The target was an HTH luxR-type domain-containing protein from Streptosporangiaceae: MTREDAVLAEPAVLSIPKLTEPAEYKMTPREMAVLTLLDEGLTAYAISRRLGIKEATVIKHKENIYRKLAVHDRVTALRKARHLGLLPPFTHENDAPRGPSTPVG

The starting design was a 73-residue minibinder: PLSRRERNRRLIRRLARQARRLKRRRPGDRVTHRIIDSNINLARVMLRSGASVEEARDNFREFVREFLGEALQ

Predicted structure:
């Protein structure tokens, strides 16, 4: 057996709910792609071009993501997604982006 | 018959192998690699939440087909 099983079986971050809370919500694959690209800093327009879908569709996915996470902005959405295990933890070089004090809207 | 835990582990290993192949075809595309990895994480979260192996597999297949333009076997 490869080390993959050991990694998958490894642990346990105490506050990460992957194994401790039954997650009731489901993210679709499209929502996960949008969420990942939000984490990369892309705008809805850039995401739409990257995924080959309409910008309005990206906005709808973003609204669905925010509703499922019970949040209203990108910074909080990304933080919660990491808490739930949907996004990987931050690396050292790319510590959590702090709240945008700039964009409004 | 395999246990649910064993079926889940087998699925994740299969998807991880497919993810590595998909990433190798896209050298240097960090963003796409992240999206692929996040969809593996989604599959794990789905299985933990009680989704069937088929549901988690189908979600990953749909991602690959719709966003990467490839078919999985």
């Amino acid at each position: 057996m490869t080390r993959e099983d050991a990694v998958l079986a490894e642990p346990a971050v105490l506050s990460i709910p992957k194994l401790t809370e039954p997650a009731e919500y489901k993210m679709t694959p499209r929502e996960m792609a949008v969420l990942t690209l939000l984490d990369e800093g892309l705008t809805a327009y850039a995401i739409s071009r990257r995924l080959g879908i309409k910008e309005a569709t990206v906005i709808k996915h973003k609204e669905n993501i925010y509703r499922k996470l019970a949040v209203h902005d990108r910074v909080t959405a990304l933080r919660k997604a990491r808490h739930l295990g949907l996004l990987p933890p931050f690396t050292h070089e790319n510590d959590a982006p702090r709240g945008p004090s700039t964009p409004v809207g | 018959p395999l246990s649910r835990r064993e079926r889940n582990r087998r699925l994740i290993r299969r998807l991880a192998r497919q993810a590595r192949r998909l990433k190798r075809r896209r050298p240097g595309d960090r963003v796409t690699h992240r999206i692929i990895d996040s969809n593996i994480n989604l599959a794990r979260v789905m299985l933990r939440s009680g989704a069937s192996v088929e549901e988690a597999r189908d979600n990953f297949r749909e991602f690959v087909r719709e966003f990467l333009g490839e078919a999985l076997q």

The site was a largely helical surface, met by the binder's second and third helices. Its nonpolar portion included target Met27, Pro29, Met32, Ala33, Leu37 and Leu86, while target Arg30, Glu40 and Arg50 formed salt bridges with binder Glu66, Arg34 and Asp29, respectively. All structures and effects on binding were computed, so they are plausible estimates rather than measurements. Each mutant was built on and compared with the incumbent, the best design up to that point.

## Mutant 1

Arginine in place of binder Phe67 underperformed in silico and was dropped. The phenylalanine, on the third helix, had rested against target Leu51, whereas the mutant could not be placed reliably. A positive charge may have suited this spot poorly, given its nonpolar surface and the nearby target Arg30.

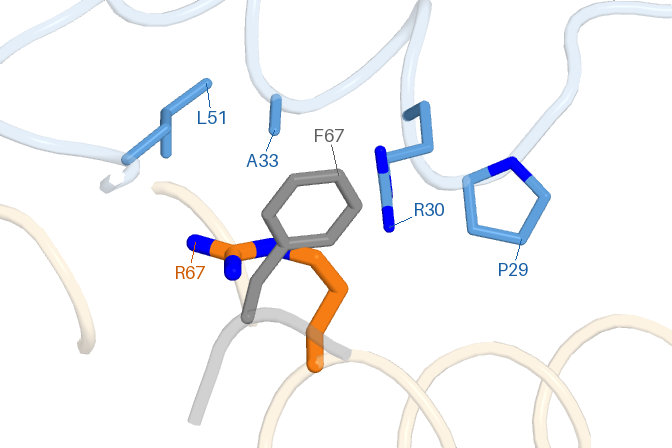
Arginine (orange) in place of binder Phe67 (gray), with target Pro29, Arg30, Ala33 and Leu51 in blue. Each close-up shows one of several predicted models, with close polar atoms joined by dashes; only those that persist from model to model count as bonds in the text.

## Mutant 2

Tyrosine in place of binder Arg48 was predicted to be tolerated, without gain. Neither side chain made a consistent target contact from this second-helix position, and the incumbent stayed.

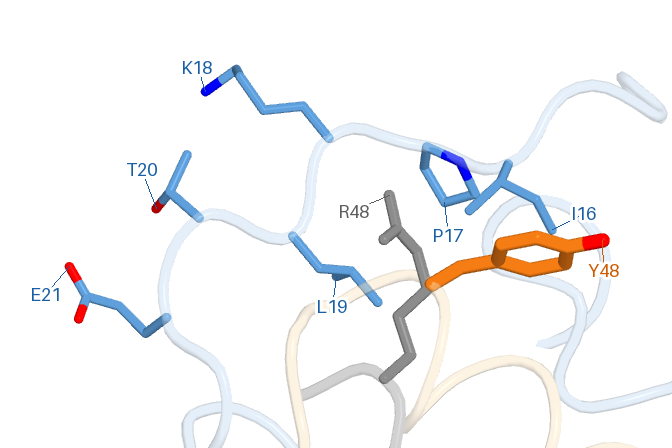
Tyrosine in place of binder Arg48, with target Ile16 through Glu21.

## Mutant 3

Tyrosine in place of binder Arg44, together with isoleucine in place of Phe63, was inferior by the score. Arg44, on the second helix, had lacked a stable partner, while Phe63, on the third, had leaned on target Pro29. The mutant's placement was uncertain and neither edit could be blamed individually. Both were discarded.

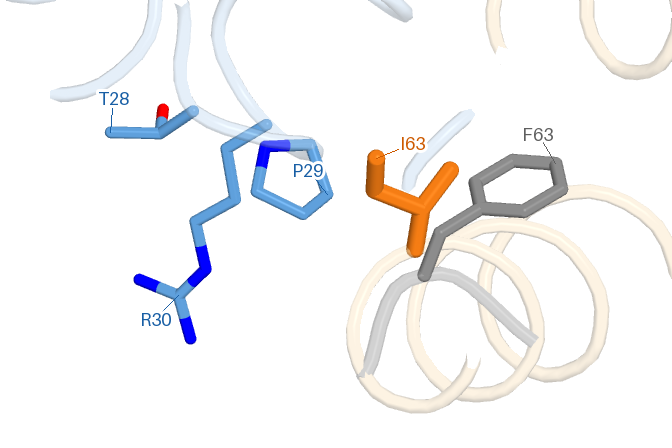
Isoleucine in place of binder Phe63, overlaid on the earlier design's pose, with target Thr28, Pro29 and Arg30.

## Mutant 4

With serine in place of binder Asn39, predicted affinity was about unchanged, and the incumbent stood. The second-helix asparagine had only grazed target Pro29 and Met32, contacts that the shorter serine lost at no evident cost.

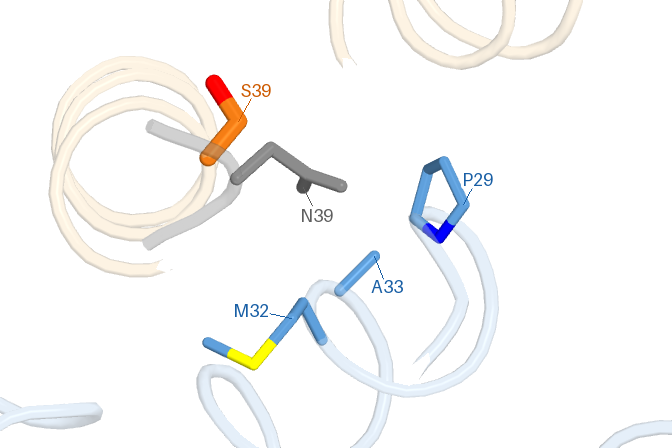
Serine in place of binder Asn39, with target Pro29, Met32 and Ala33.

## Mutant 5

Glutamine in place of binder Glu62 outperformed the incumbent in silico and was carried forward. The third-helix glutamate had hardly reached target Pro29, but glutamine settled against it. A neutral amide was probably easier than a carboxylate to accommodate beside the nonpolar ring. Elsewhere, binder Arg48 gained a hydrogen bond to the backbone of target Leu84.

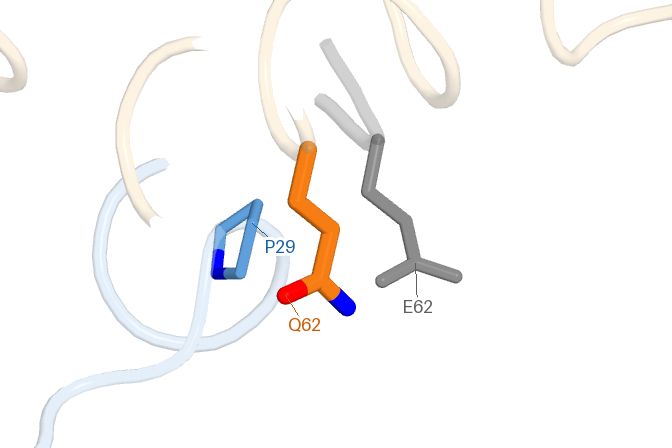
Glutamine in place of binder Glu62, with target Pro29.

## Mutant 6

Methionine in place of binder Arg34 decreased predicted affinity, so arginine was retained. From the second helix it had formed salt bridges with target Asp39 and Glu40. Methionine still lay against Glu40 but offered no charge, suggesting that packing alone was a poor substitute at this acidic patch.

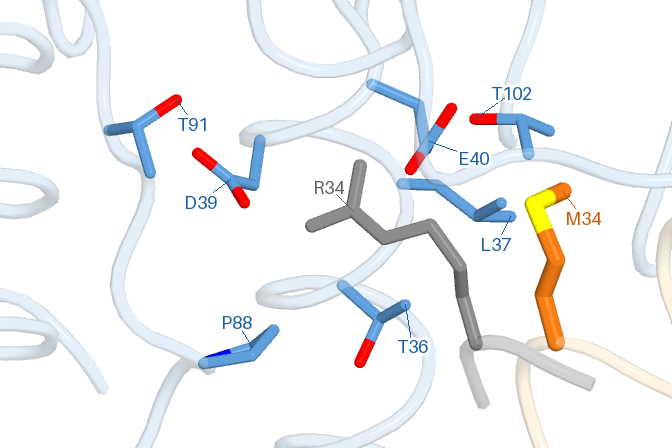
Methionine in place of binder Arg34, with target residues including Thr36, Asp39 and Glu40.

## Mutant 7

Glycine in place of both binder Ser38 and Phe63 was predicted to be advantageous, and this mutant became the incumbent. Position 38, on the second helix, lost its hydrogen bond to target Thr36 and merely brushed Met32, Thr36 and Leu86. Position 63 gave up most of its contact with target Pro29, which binder Asn59 now packed against.

Glycine usually destabilizes helices, and the lost contacts did not explain a gain. Removing side chains may have let the binder seat differently, but the contributions of the two edits were not separated.

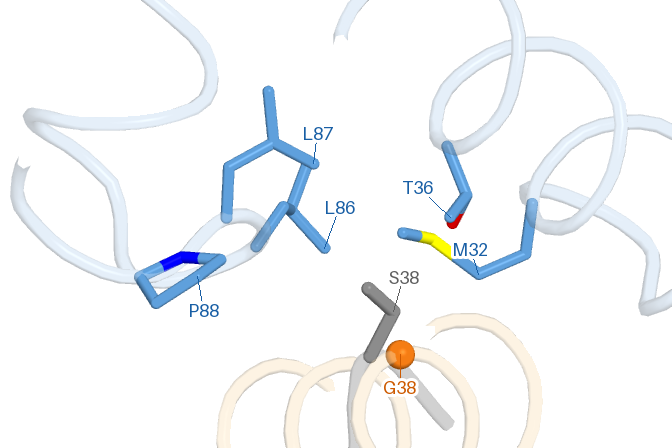
Glycine in place of binder Ser38, with target Met32, Thr36 and Leu86 through Pro88.

## Mutant 8

Alanine in place of binder Arg30 was predicted to be damaging and was not kept. The salt bridge from this second-helix position to target Glu40 vanished, and binder Arg34 lost its packing against target Thr36. The acidic patch again appeared to favor a positive partner.

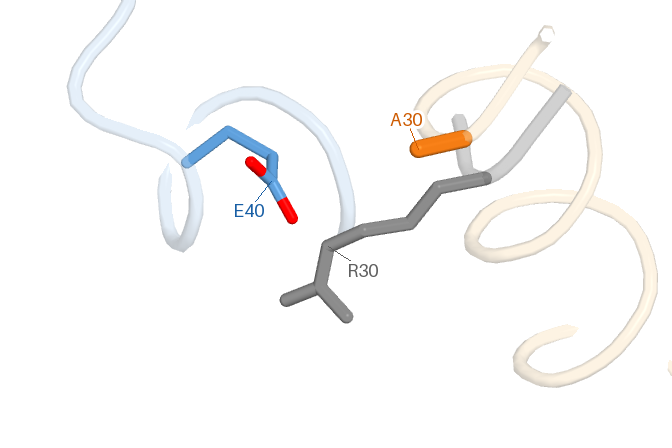
Alanine in place of binder Arg30, with target Glu40.

## Mutant 9

With proline in place of binder Leu42 and serine in place of Val45, predicted affinity decreased sharply, and the pair was rejected. Leu42 had contacted target Met27, Met32 and Leu86, and Val45 had contacted target Tyr25 and Leu86. No dependable arrangement emerged for the mutant. Proline could have distorted the second helix and serine could have weakened nonpolar packing, with either or both responsible.

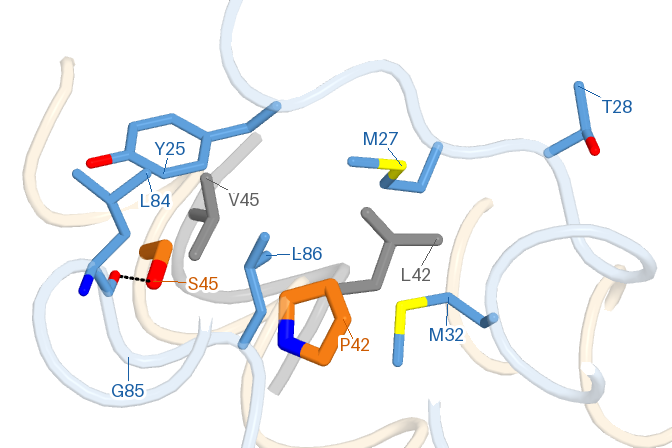
Proline and serine in place of binder Leu42 and Val45, with target residues including Tyr25, Met27, Met32 and Leu86.

## Mutant 10

Tyrosine in place of binder Arg34, combined with serine in place of Gly38, underperformed severely in silico, leaving the incumbent unchanged. Arg34 had paired with target Asp39 and Glu40 while lying against Thr36 and Pro88, and Gly38 had made only glancing contacts. The mutant's position on the target was unresolved. Losing the charge probably hurt, as in mutant 6, though the restored serine may have added to the cost.

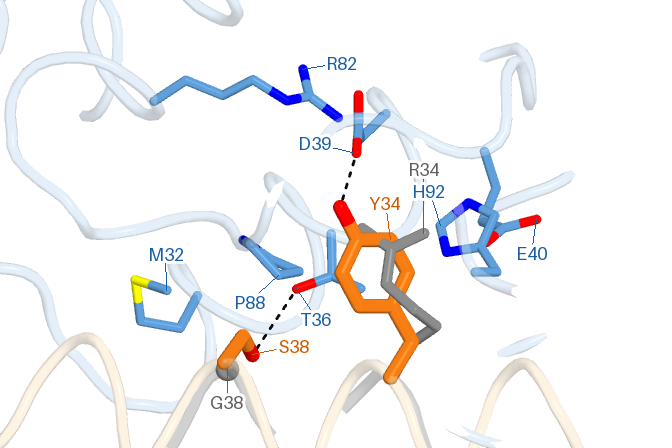
Tyrosine and serine in place of binder Arg34 and Gly38, with target residues including Met32, Thr36, Asp39 and Glu40.

## Mutant 11

Isoleucine in place of binder Val31 was superior by the score and entered the incumbent. Valine, early in the second helix, had packed against target Arg50. Isoleucine kept that contact and also reached target Leu37, so its extra carbon plausibly filled a small nonpolar gap.

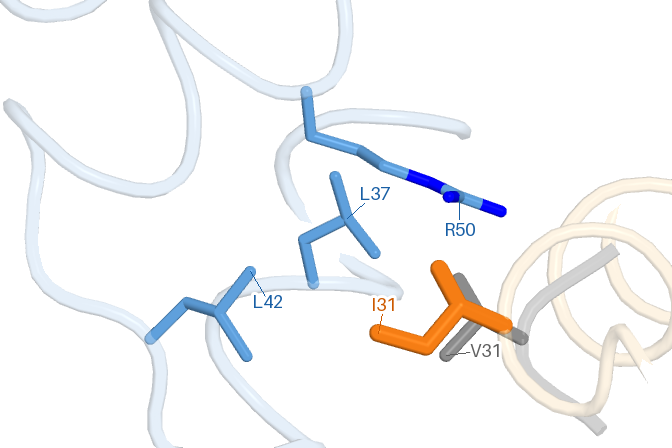
Isoleucine in place of binder Val31, with target Leu37, Leu42 and Arg50.

## Mutant 12

Phenylalanine in place of binder Val45 came out about level by the score, and valine stayed. Both touched target Tyr25 and Leu86, with the ring exchanging a contact at Gly85 for one at Leu84. There seemed to be room for more nonpolar bulk, but no reward for it.

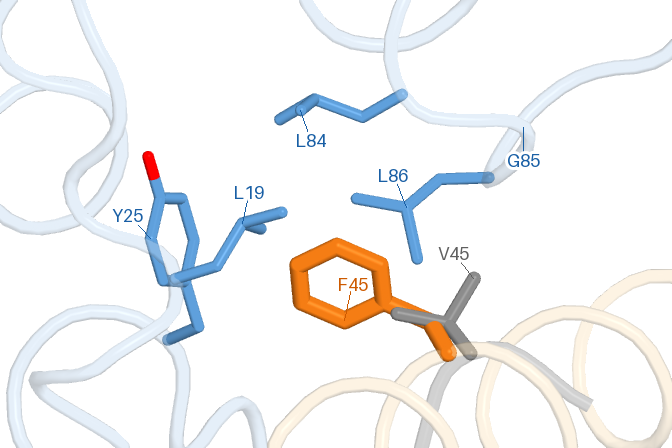
Phenylalanine in place of binder Val45, with target Leu19, Tyr25 and Leu84 through Leu86.

## Mutant 13

Isoleucine in place of binder Phe67 increased predicted affinity and was adopted. The ring had contacted target Pro29, Arg30, Ala33 and Leu51, of which isoleucine kept only Arg30 and Ala33, so the contacts alone did not explain the gain. Taken with mutant 1, the result suggested a preference for a compact nonpolar side chain.

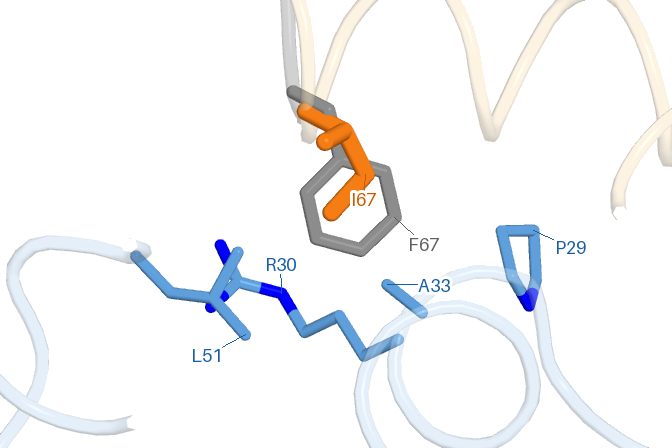
Isoleucine in place of binder Phe67, with target Pro29, Arg30, Ala33 and Leu51.

## Mutant 14

Glutamine in place of binder Arg48 made little difference in silico and was set aside. A faint contact with target Leu84 gave way to a faint one with Leu19. As in mutant 2, the position appeared peripheral.

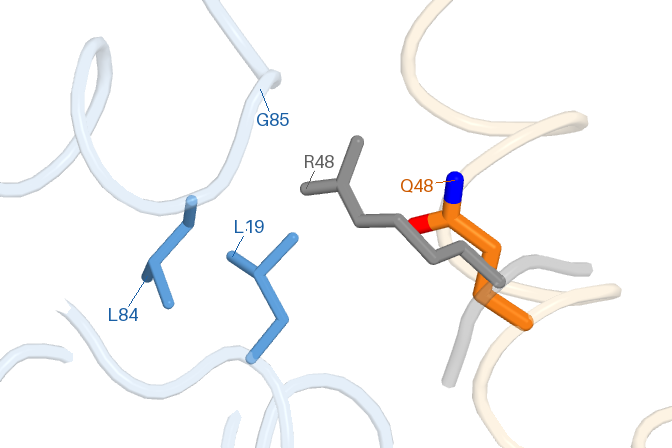
Glutamine in place of binder Arg48, with target Leu19, Leu84 and Gly85.

## Mutant 15

Arginine in place of binder Ser49 was predicted to be tolerated but did not displace the incumbent. The second-helix serine had skimmed target Tyr25, whereas arginine packed against it and formed a salt bridge with target Glu24. Binder Ile35 also gained contact with target Ala33. The cost of ordering and desolvating a long side chain may have offset these additions.

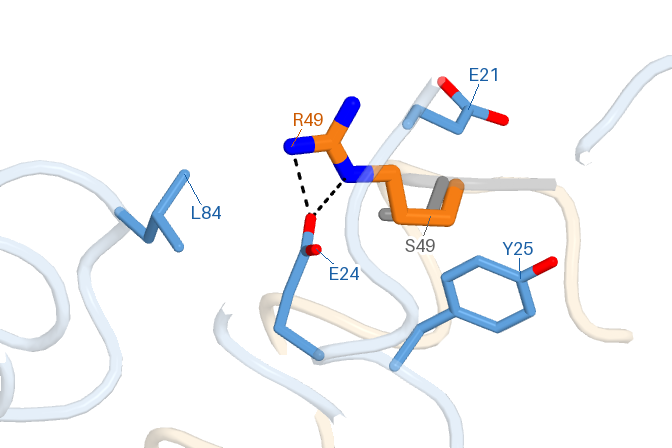
Arginine in place of binder Ser49, with target Glu21, Glu24, Tyr25 and Leu84.

## Mutant 16

Lysine in place of binder Ala51 left predicted affinity much the same and was not carried forward. From this loop position, alanine had made no lasting contact, while lysine reached target Tyr25. Extra contact at this edge again seemed to matter little.

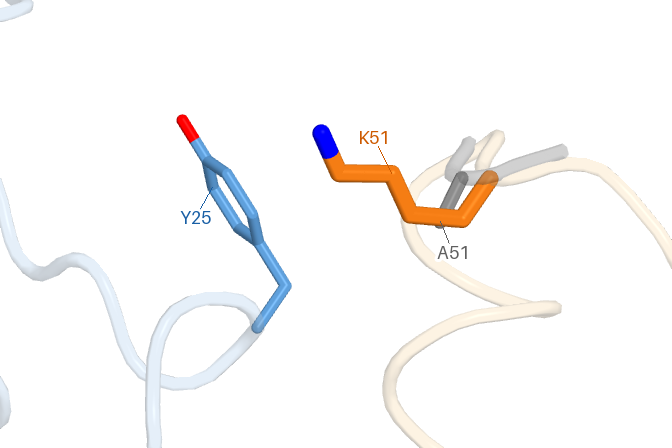
Lysine in place of binder Ala51, with target Tyr25.

## Mutant 17

Serine in place of binder Gly38 and glutamate in place of Gln62, both starting residues, were together far inferior by the score and were rejected. Serine regained its hydrogen bond to target Thr36, while position 62 lost its packing against target Pro29. Mutant 5 had already favored glutamine. The larger change here hinted that Gly38 also mattered, although it was never tested alone.

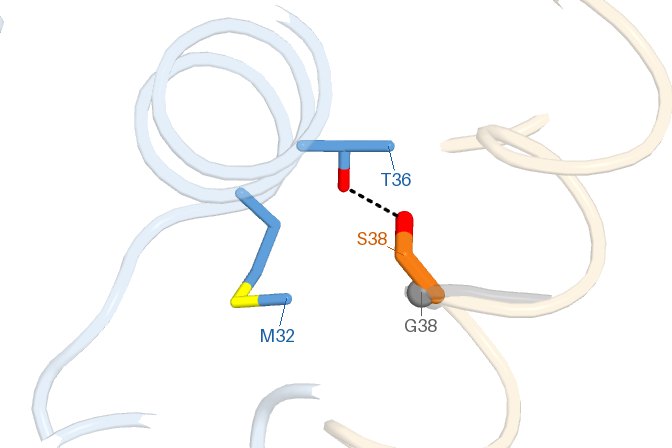
Serine in place of binder Gly38, with target Met32 and Thr36.

## The final design

The best design was mutant 13, far superior to the start by the score: PLSRRERNRRLIRRLARQARRLKRRRPGDRITHRIIDGNINLARVMLRSGASVEEARDNFRQGVREILGEALQ

It carried isoleucine in place of Val31 and Phe67, glycine in place of Ser38 and Phe63, and glutamine in place of Glu62. Its interface was predicted with confidence.

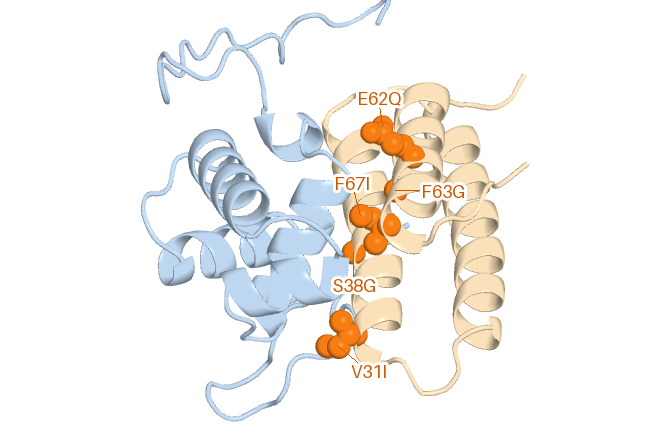
The final complex, with the target in pale blue, the binder in pale orange and side chains that differ from the start as orange spheres.

## What the target favored

The predictions favored nonpolar packing flanked by complementary charges. On the binder's second helix, Ile31 met target Glu40 and Arg50 in the final model, Ile35 met Leu37, Leu42 met Met27, Met32 and Leu86, and Val45 met Gly85 and Leu86. On the third helix, the preferred residues were neutral Gln62, which joined Asn59 against target Pro29, and aliphatic Ile67, against target Arg30 and Ala33. Glycines at binder positions 38 and 63 were favored as a pair.

Binder Arg30 and Arg34 supplied positive charge to target Glu40, with Arg34 also reaching Asp39, and each was supported by a single edit. Other polar contacts were modelled but untested: binder Asp29 and Thr32 with target Arg50, binder Glu66 with target Arg30, and binder Asn41 with the backbone of target Leu86.

The predictions argued against removing either of those binder arginines, placing arginine at 67 or glutamate at 62, and combining proline at 42 with serine at 45. Both mutants that restored Ser38 also fared much worse. A larger nonpolar residue at 45 and the edits at 48, 49 and 51 brought no predicted benefit, even where they added contacts.